Q: What surface of the target does the binder cover? The target is a bacterial GST N-terminal domain-containing protein, and the binder is an 87-residue minibinder.

Target: MTIDLYYWPTPNGWKVSIMLEETETPYNLIPVNITAGDQFQPEYLKISPNNKMPAIVDPNGPNGNPISIFESGAILLYLAEKTSSFIPENPSDRYTVIQWLMFQMGGLGPMLGQAHHFRQYAPEKIPYAIERYTNEASRLYGVLNGNPI

Starting binder: MDAERFRNELKKLEGSTAFTAATIALLSDILYYLANDGGEFSERVAEIFTEFSGGRFGFYAKLYEELNEEQQEFVDQLLENIRRRRR

Predicted starting complex, target first:
């Protein structure tokens, strides 16, 4: 009856493991070794069709039925609701949390990842790409700095 | 602030309505990418993540410790913006 966390040591994976730890939710850590190509195995793709980590399987999901969920933001929202932790019940306050979660999922995470890739890992320096993603990262940090979140 | 104090501030926030699932998502990305904003820190940060220390905000405190002063000031302001949501 324990949640399975399909995991690899990445910032997205740690979001879910931190959430499970802070809500004191028991879980099994199941590594998905991306260097061995395990993320492409058919049995994993049934859980995470995007071939990414993290993903969970909760055998005791809604209405007592098993559920699998991929996308770290969806998993965080699911766990917050299941544990009644880290999300307000009031709908307006709840959607305020959801908007910042979506900001992270669709903006901050992807753009910081791209900036990091082109600055640190790209096989050649491409000044336009570095500038573009660094400027977007700076803009997104400015949004966070200027607002209650 | 020092890393132990940072961890204690997160523990204080955790007991409030200001600490949310969005907080976890934002802090995880921000601390990771700020700590990795130099090639040398990439290996150190990877070591921290692969150890998976599991403690409450101990993981965030280790990342915070890798930040320079300007980066720490940004994160400190982020915590203040989280607190202001409580009002």
């Amino acid at each position: 009856m324990t949640i399975d966390l399909y995991y690899w040591p990445t910032p997205n994976g740690w979001k879910v493991s931190i959430m499970l730890e802070e809500t004191e939710t028991p879980y099994n850590l199941i590594p998905v070794n991306i260097t061995a190509g395990d993320q492409f195995q058919p049995e994993y793709l049934k859980i995470s069709p995007n071939n990414k980590m993290p993903a969970i399987v909760d055998p005791n999901g809604p209405n007592g039925n098993p559920i699998s969920i991929f996308e770290s933001g969806a998993i965080l929202l699911y766990l917050a609701e299941k544990t009644s932790s880290f999300i307000p019940e009031n709908p307006s306050d709840r959607y305020t949390v959801i908007q910042w979660l979506m900001f992270q999922m669709g903006g901050l995470g992807p753009m910081l990842g791209q900036a990091h890739h082109f600055r640190q890992y790209a096989p050649e320096k491409i000044p336009y790409a570095i500038e573009r993603y660094t400027n977007e990262a700076s803009r997104l940090y400015g949004v966070l700095n200027g607002n209650p979140i | 602030m020092d890393a132990e104090r940072f961890r204690n501030e997160l523990k204080k926030l955790e007991g409030s309505t200001a600490f949310t699932a969005a907080t976890i998502a934002l802090l995880s990305d921000i601390l990771y990418y700020l700590a990795n904003d130099g090639g040398e820190f990439s290996e150190r940060v990877a070591e921290i993540f692969t150890e998976f220390s599991g403690g409450r905000f101990g993981f965030y405190a280790k990342l915070y410790e890798e930040l320079n002063e300007e980066q720490q000031e940004f994160v400190d302001q982020l915590l203040e913006n989280i607190r202001r949501r409580r009002r």

A: A broad, mostly helical face, with hydrophobic patches around the target's W14, W100 and L144, and charges at its K15, E22 and R119. The binder's second helix lies across it, and its fifth meets the end of the target chain. All structures and outcomes here are computed, not measured.

Q: The starting design is the first incumbent, or best so far. Does F19T+L78F+I82G weaken its hold?

A: Yes, the predicted hold is reduced. Binder T19 still meets target F86, but F78 trades target I149 for L144 and N145, and G82 loses I149 too. Uncovering that hydrophobic residue may be the cost, though the changes are not separated.

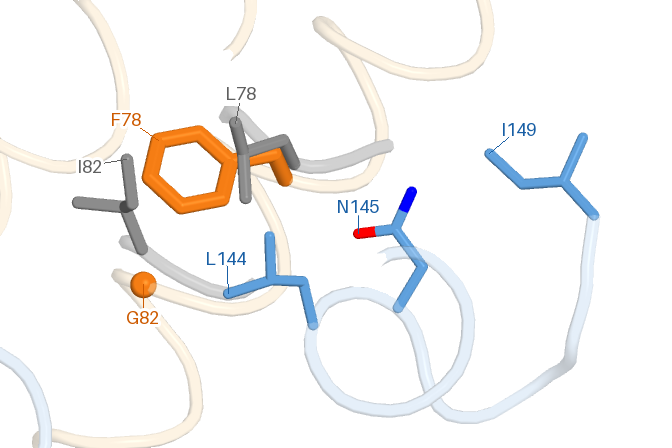
L78F and I82G near target L144, N145 and I149, with old side chains gray, new ones orange and target residues blue. These views use one predicted model apiece and draw its polar contacts as dashes; the text counts only contacts that most of the models share.

Q: After R85A, does the binder attach better?

A: Yes, it is predicted to, and this variant becomes the incumbent. The arginine touched target I149, while alanine reaches P148 as well. A small, helix-favoring side chain probably fits this nonpolar spot more easily than a long charged one.

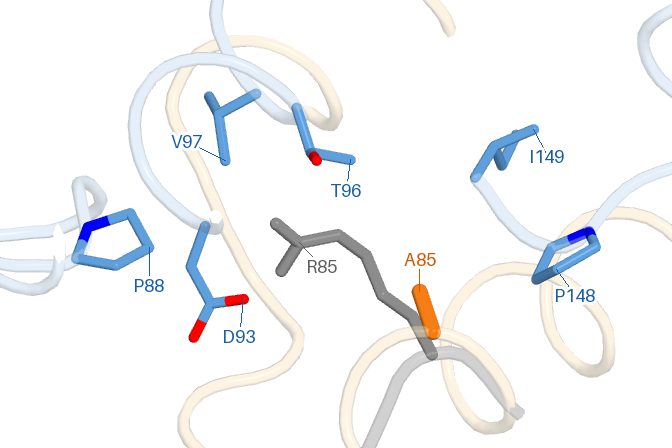
R85A with target P148, I149 and nearby residues.

Q: Is S28I a good or bad idea for binding?

A: Bad; predicted binding drops sharply. The serine touched only target K15, whereas isoleucine also meets P11 and I18, and binder I24 loses I18. The branched side chain may be crowding its neighbors.

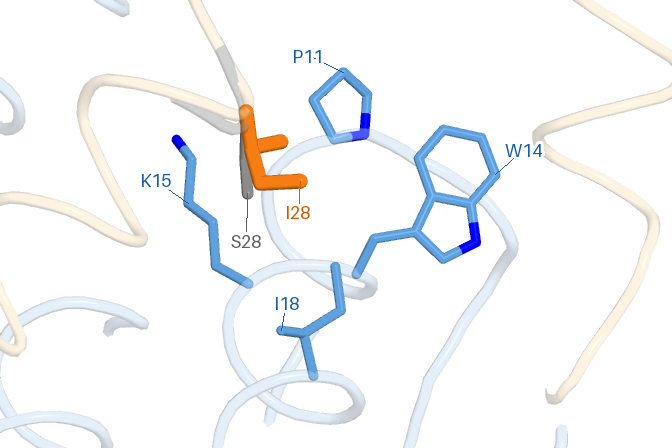
S28I among target P11, W14, K15 and I18.

Q: Is A21V+L26I+S28I a better binder than the incumbent?

A: No, it is predicted to be poorer. Binder V21 adds target M19, I26 adds W100, L108 and I149, and I28 spreads onto P11, W14 and I18. More contact does not ensure a better fit, and S28I is the natural suspect, given its showing alone.

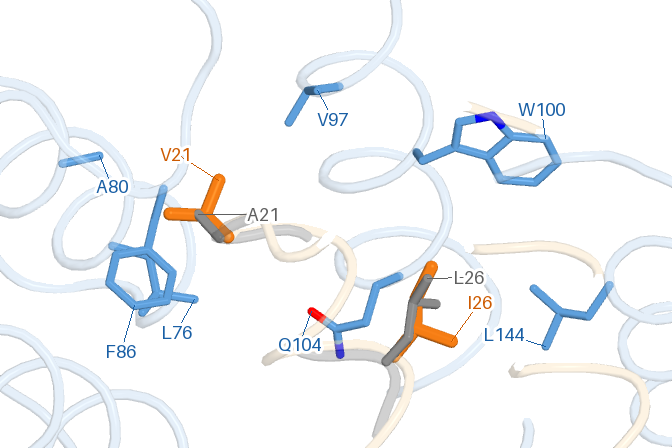
L26I and A21V with target residues including L76, F86, W100, Q104 and L144.

Q: Does A21G+D29F+D37N loosen the hold?

A: Yes, the predicted loss is large, and no reliable bound arrangement emerges, so the new contacts are unknown. The variant removes the salt bridges from binder D29 to target K15 and from binder D37 to target R119. It also puts a flexible glycine where binder A21 made a backbone hydrogen bond with target F86. Any of these could contribute.

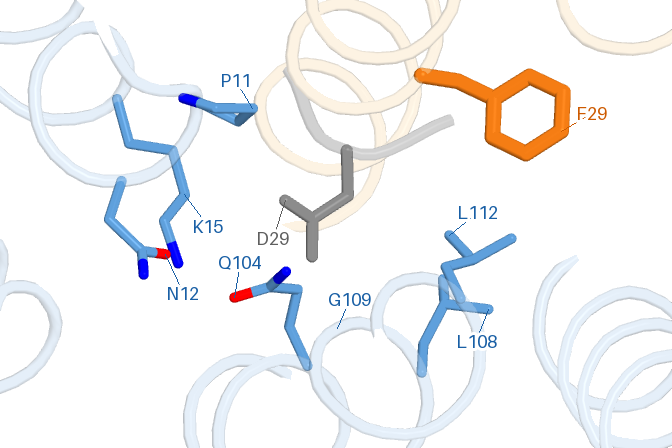
D29F with target residues including N12, K15 and Q104.

Q: Does the binder attach better after N81S?

A: No, less well in the prediction. The asparagine hydrogen-bonded to the backbone of target L144, N145 and N147, and serine hardly reaches them. It seems too short to replace an amide that ties down this stretch.

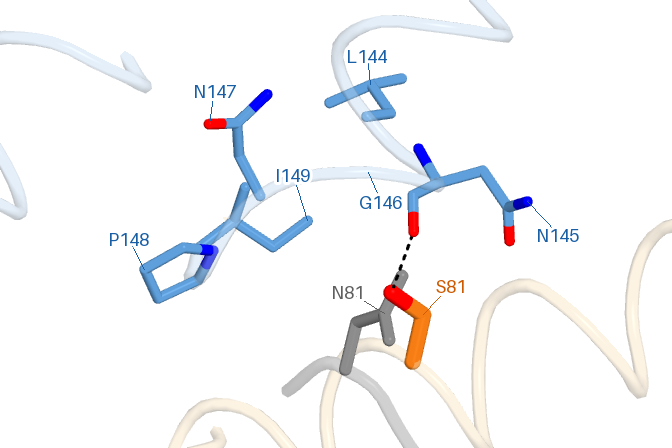
N81S beside target L144 through I149.

Q: Good idea or bad: S28Q+V45F+F49V?

A: Bad; computed binding drops. Binder Q28 extends to target P11 and W14, F45 keeps W14, and V49 keeps W14 but loses the phenylalanine's reach to Y7 and P9. Crowding at 28 and lost coverage at 49 are both plausible causes.

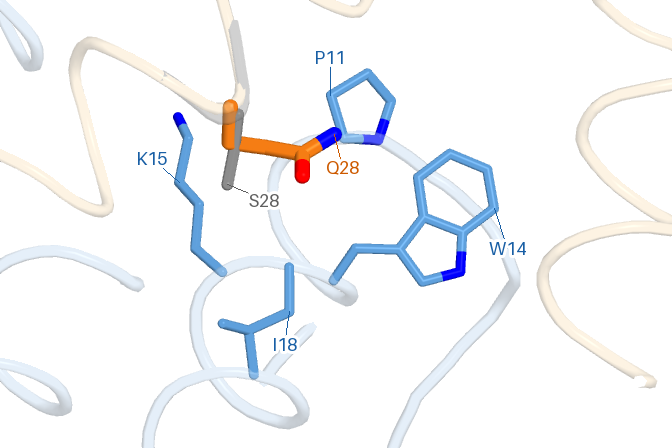
S28Q among target P11, W14, K15 and I18.

Q: Does the D37Q variant beat the incumbent?

A: No, they are predicted to be on par. The aspartate's salt bridge to target R119 gives way to a glancing contact, which suggests the pair contributes little.

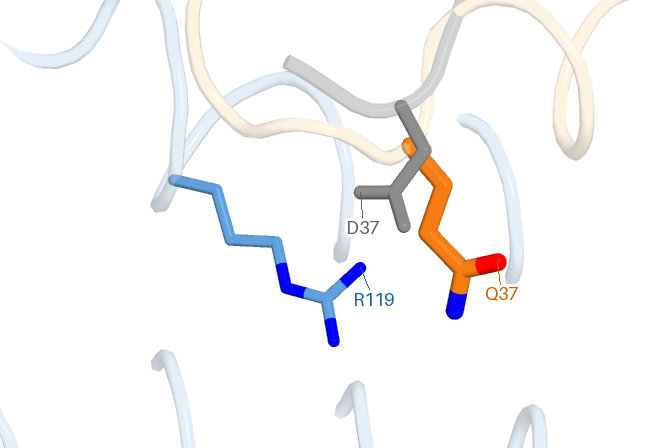
D37Q beside target R119.

Q: Does D37E reduce the hold?

A: No, the predicted hold is unaffected. Glutamate keeps the charge but only grazes target R119, so again the bridge appears dispensable. The incumbent keeps D37.

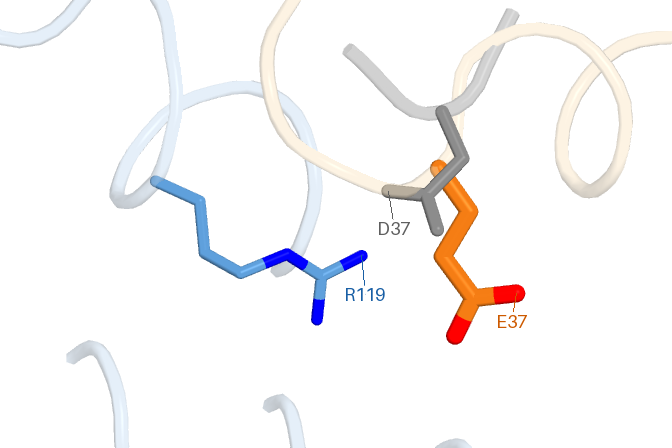
D37E beside target R119.

Q: Is attachment better after S28T+D29Q+F52V?

A: No, it is modelled about as before. Binder T28 adds target P11 and W14, and V52 loses only a faint contact with target E21. Binder Q29 gives up the salt bridge to target K15 and the hydrogen bond to Q104, but still touches both and bonds to N12. A neutral polar residue can apparently serve there, at least in this combination.

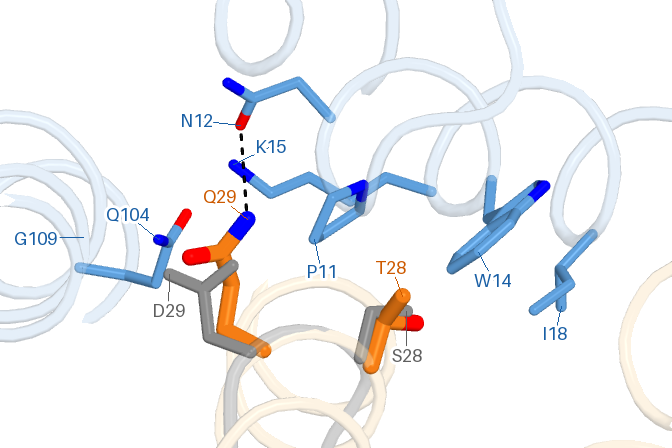
D29Q and S28T with target residues including P11, N12, K15 and Q104.

Q: Is E14K+V45L+F57L good or bad for binding?

A: Good; predicted affinity rises, and this is the new incumbent. Binder E14 sat near the like charge of target E22, whereas lysine forms a salt bridge with it and a hydrogen bond to its backbone. Binder L45 keeps target W14, L57 adds a backbone hydrogen bond to target E22, and binder R56 shifts its salt bridging from target E22 and E24 to E21. Turning repulsion into attraction is an appealing explanation, but no change is isolated.

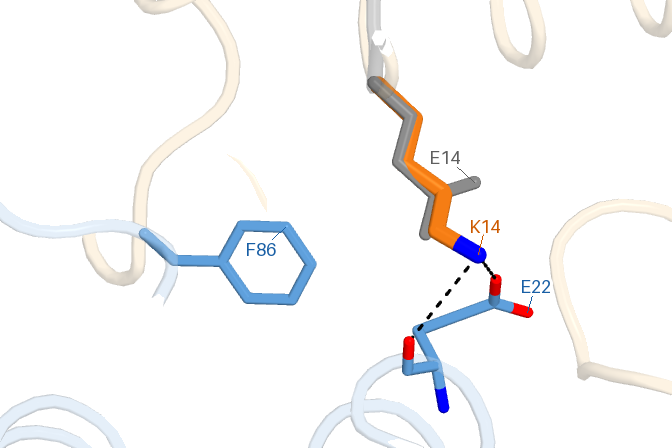
E14K with target E22 and F86.

Q: Does S28I, made on this incumbent, give a better binder?

A: No, a poorer one by prediction. Isoleucine adds target W14 to the serine's K15 contact, and binder R56 loses some contact with target E21. A penalty in both backgrounds points to a poor fit at position 28 itself.

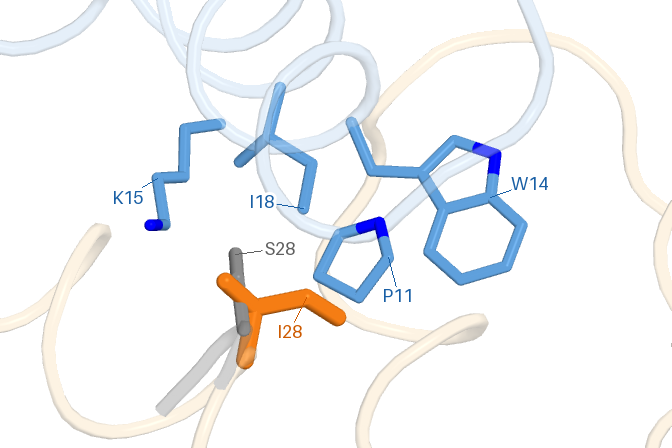
S28I among target P11, W14, K15 and I18.

Q: Does L26I alone weaken the hold?

A: No, the computed hold is unchanged. Isoleucine keeps target Q104 and L144 and adds L108 and I149. This mostly hydrophobic site seems to accept either isomer, and the incumbent keeps leucine.

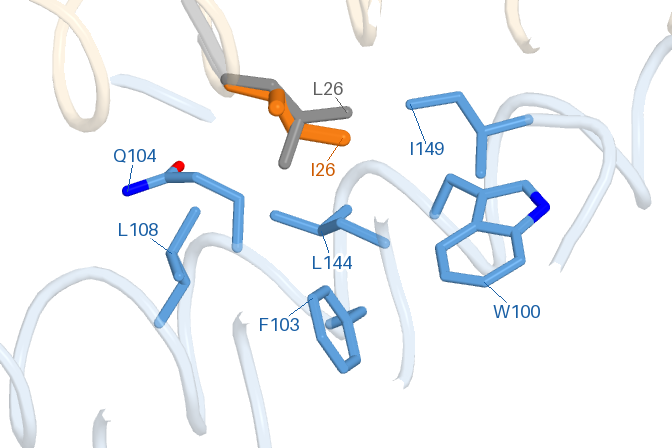
L26I with target residues including Q104, L108, L144 and I149.

Q: Does the binder attach better with Y32F+L45F+L57Y?

A: No, far less well in the prediction. Binder F32 still meets target P11 and W14, and F45 still meets W14. Binder Y57 hydrogen-bonds to target E22 in place of the leucine's backbone bond, and binder R56 loses its salt bridge to target E21. These modest shifts do not explain so large a drop.

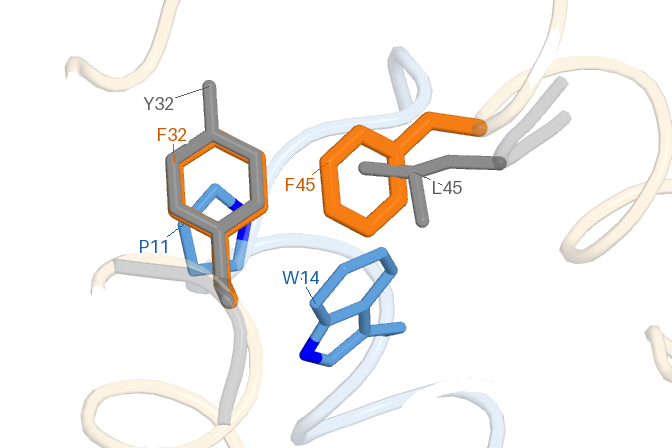
Y32F and L45F with target P11 and W14.

Q: Is I30T+L57N+N81Y a good idea?

A: No; predicted binding falls steeply and the binder shifts position. Binder T30 trades contact with target L108 for a hydrogen bond to Y141, and N57 scarcely reaches target E22. Binder Y81 rests against target N145 without the asparagine's hydrogen bonds, while binder L78 and I82 lose target I149. That fits N81S, though the other changes may share the blame.

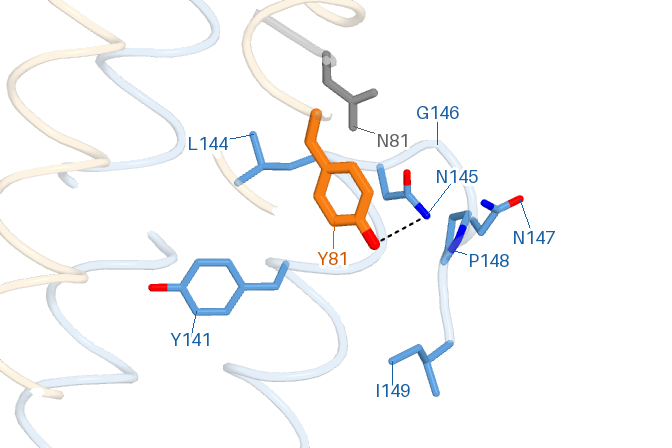
N81Y with target Y141 and L144 through I149.

Q: Is the S28E variant better than the incumbent?

A: No, it is predicted to be poorer. Glutamate adds target P11 and W14 and still touches K15, but forms no salt bridge with it. As with isoleucine, the site may lack room, and partly burying a charge could add to the cost.

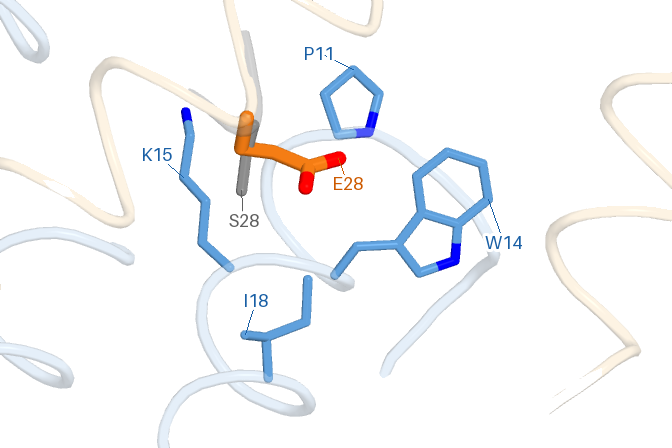
S28E among target P11, W14, K15 and I18.

Q: Does L45Y reduce the hold?

A: No, the modelled hold stays level. Tyrosine lies against target W14 as leucine did, so a ring seems acceptable here without offering a gain. L45 stays.

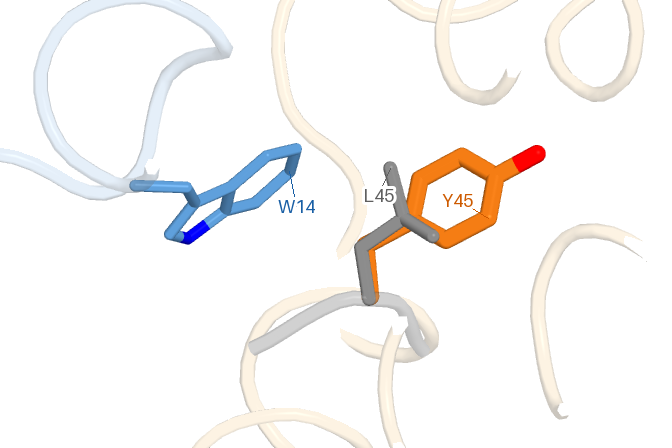
L45Y against target W14.

Q: Does attachment improve after Y32I+Y60F+R86K?

A: No, it is predicted to worsen. Binder I32 keeps target P11 and W14, F60 keeps I18, and K86 loses only faint contacts with P88 and D93. Elsewhere, binder L78 loses target I149 and N81 loses its hydrogen bond to target N147. The contacts do not show which change is responsible.

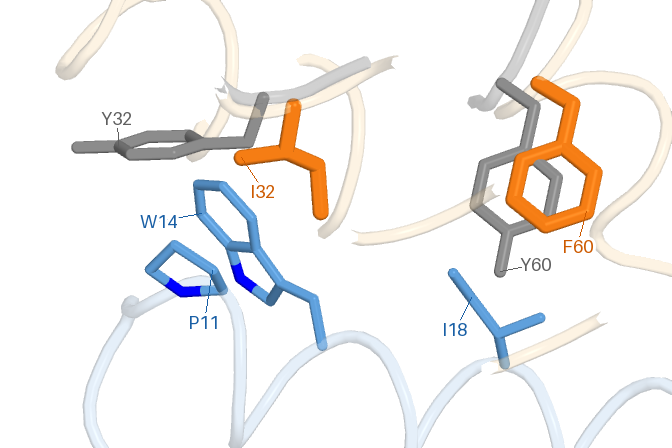
Y32I and Y60F with target P11, W14 and I18.

Q: Is Q77V good or bad for binding?

A: Neither; predicted binding holds steady. Valine sits against target N145, which glutamine only brushed, and binder R84 gains target P148. These peripheral contacts seem to add little.

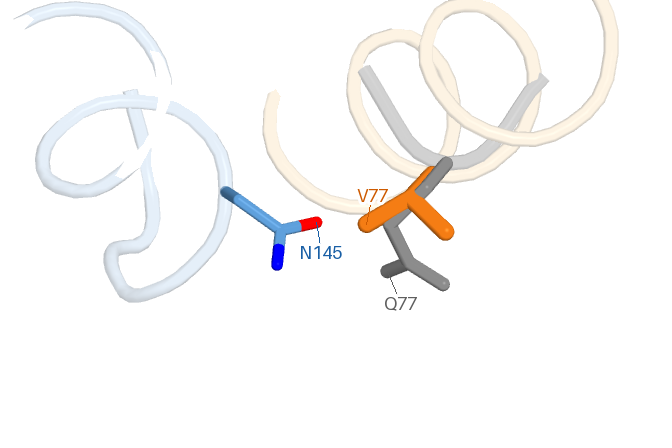
Q77V beside target N145.

Q: Which design is best overall?

A: The incumbent carrying E14K+V45L+F57L+R85A. It is predicted to bind better than the start, with a confidently modelled interface.

Final binder: MDAERFRNELKKLKGSTAFTAATIALLSDILYYLANDGGEFSERLAEIFTEFSGGRLGFYAKLYEELNEEQQEFVDQLLENIRRARR

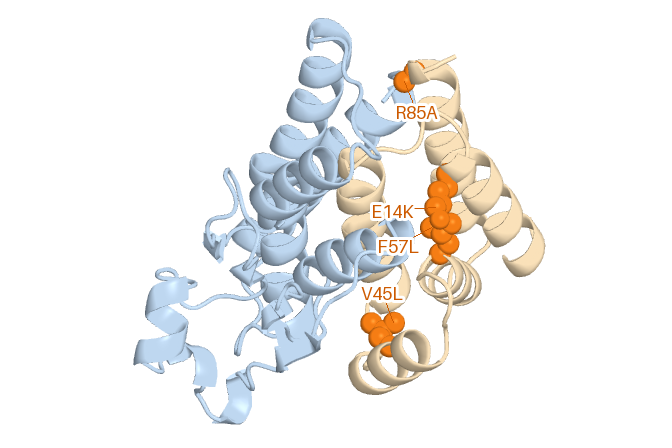
The final complex, with the target pale blue, the binder pale orange and side chains that differ from the start as orange spheres.

Q: What does this target want from a binder?

A: The predictions favor a close-fitting, largely hydrophobic second helix. Binder A22 meets target W100 and L101, L26 meets L144, I30 meets L108, and Y33 meets L112 and H116, though most of these are not probed singly. Binder position 28 does best small, as serine or perhaps threonine, with a polar residue at 29 facing target K15 and Q104.

At the end of the target chain, the predictions favor binder N81 for its hydrogen bonds to the backbone, a small A85, and the aliphatic L78 and I82 over target I149. Around target W14, they favor hydrophobic cover from binder Y32, F49 and a leucine or tyrosine at 45. Near target E21 and E22, the favored combination has positive binder K14 and R56 alongside L57.

The clearest things to avoid are isoleucine or glutamate at binder position 28 and loss of the amide at 81. Binder positions 37 and 77 leave some freedom, and extra contacts alone do not reliably improve predicted binding.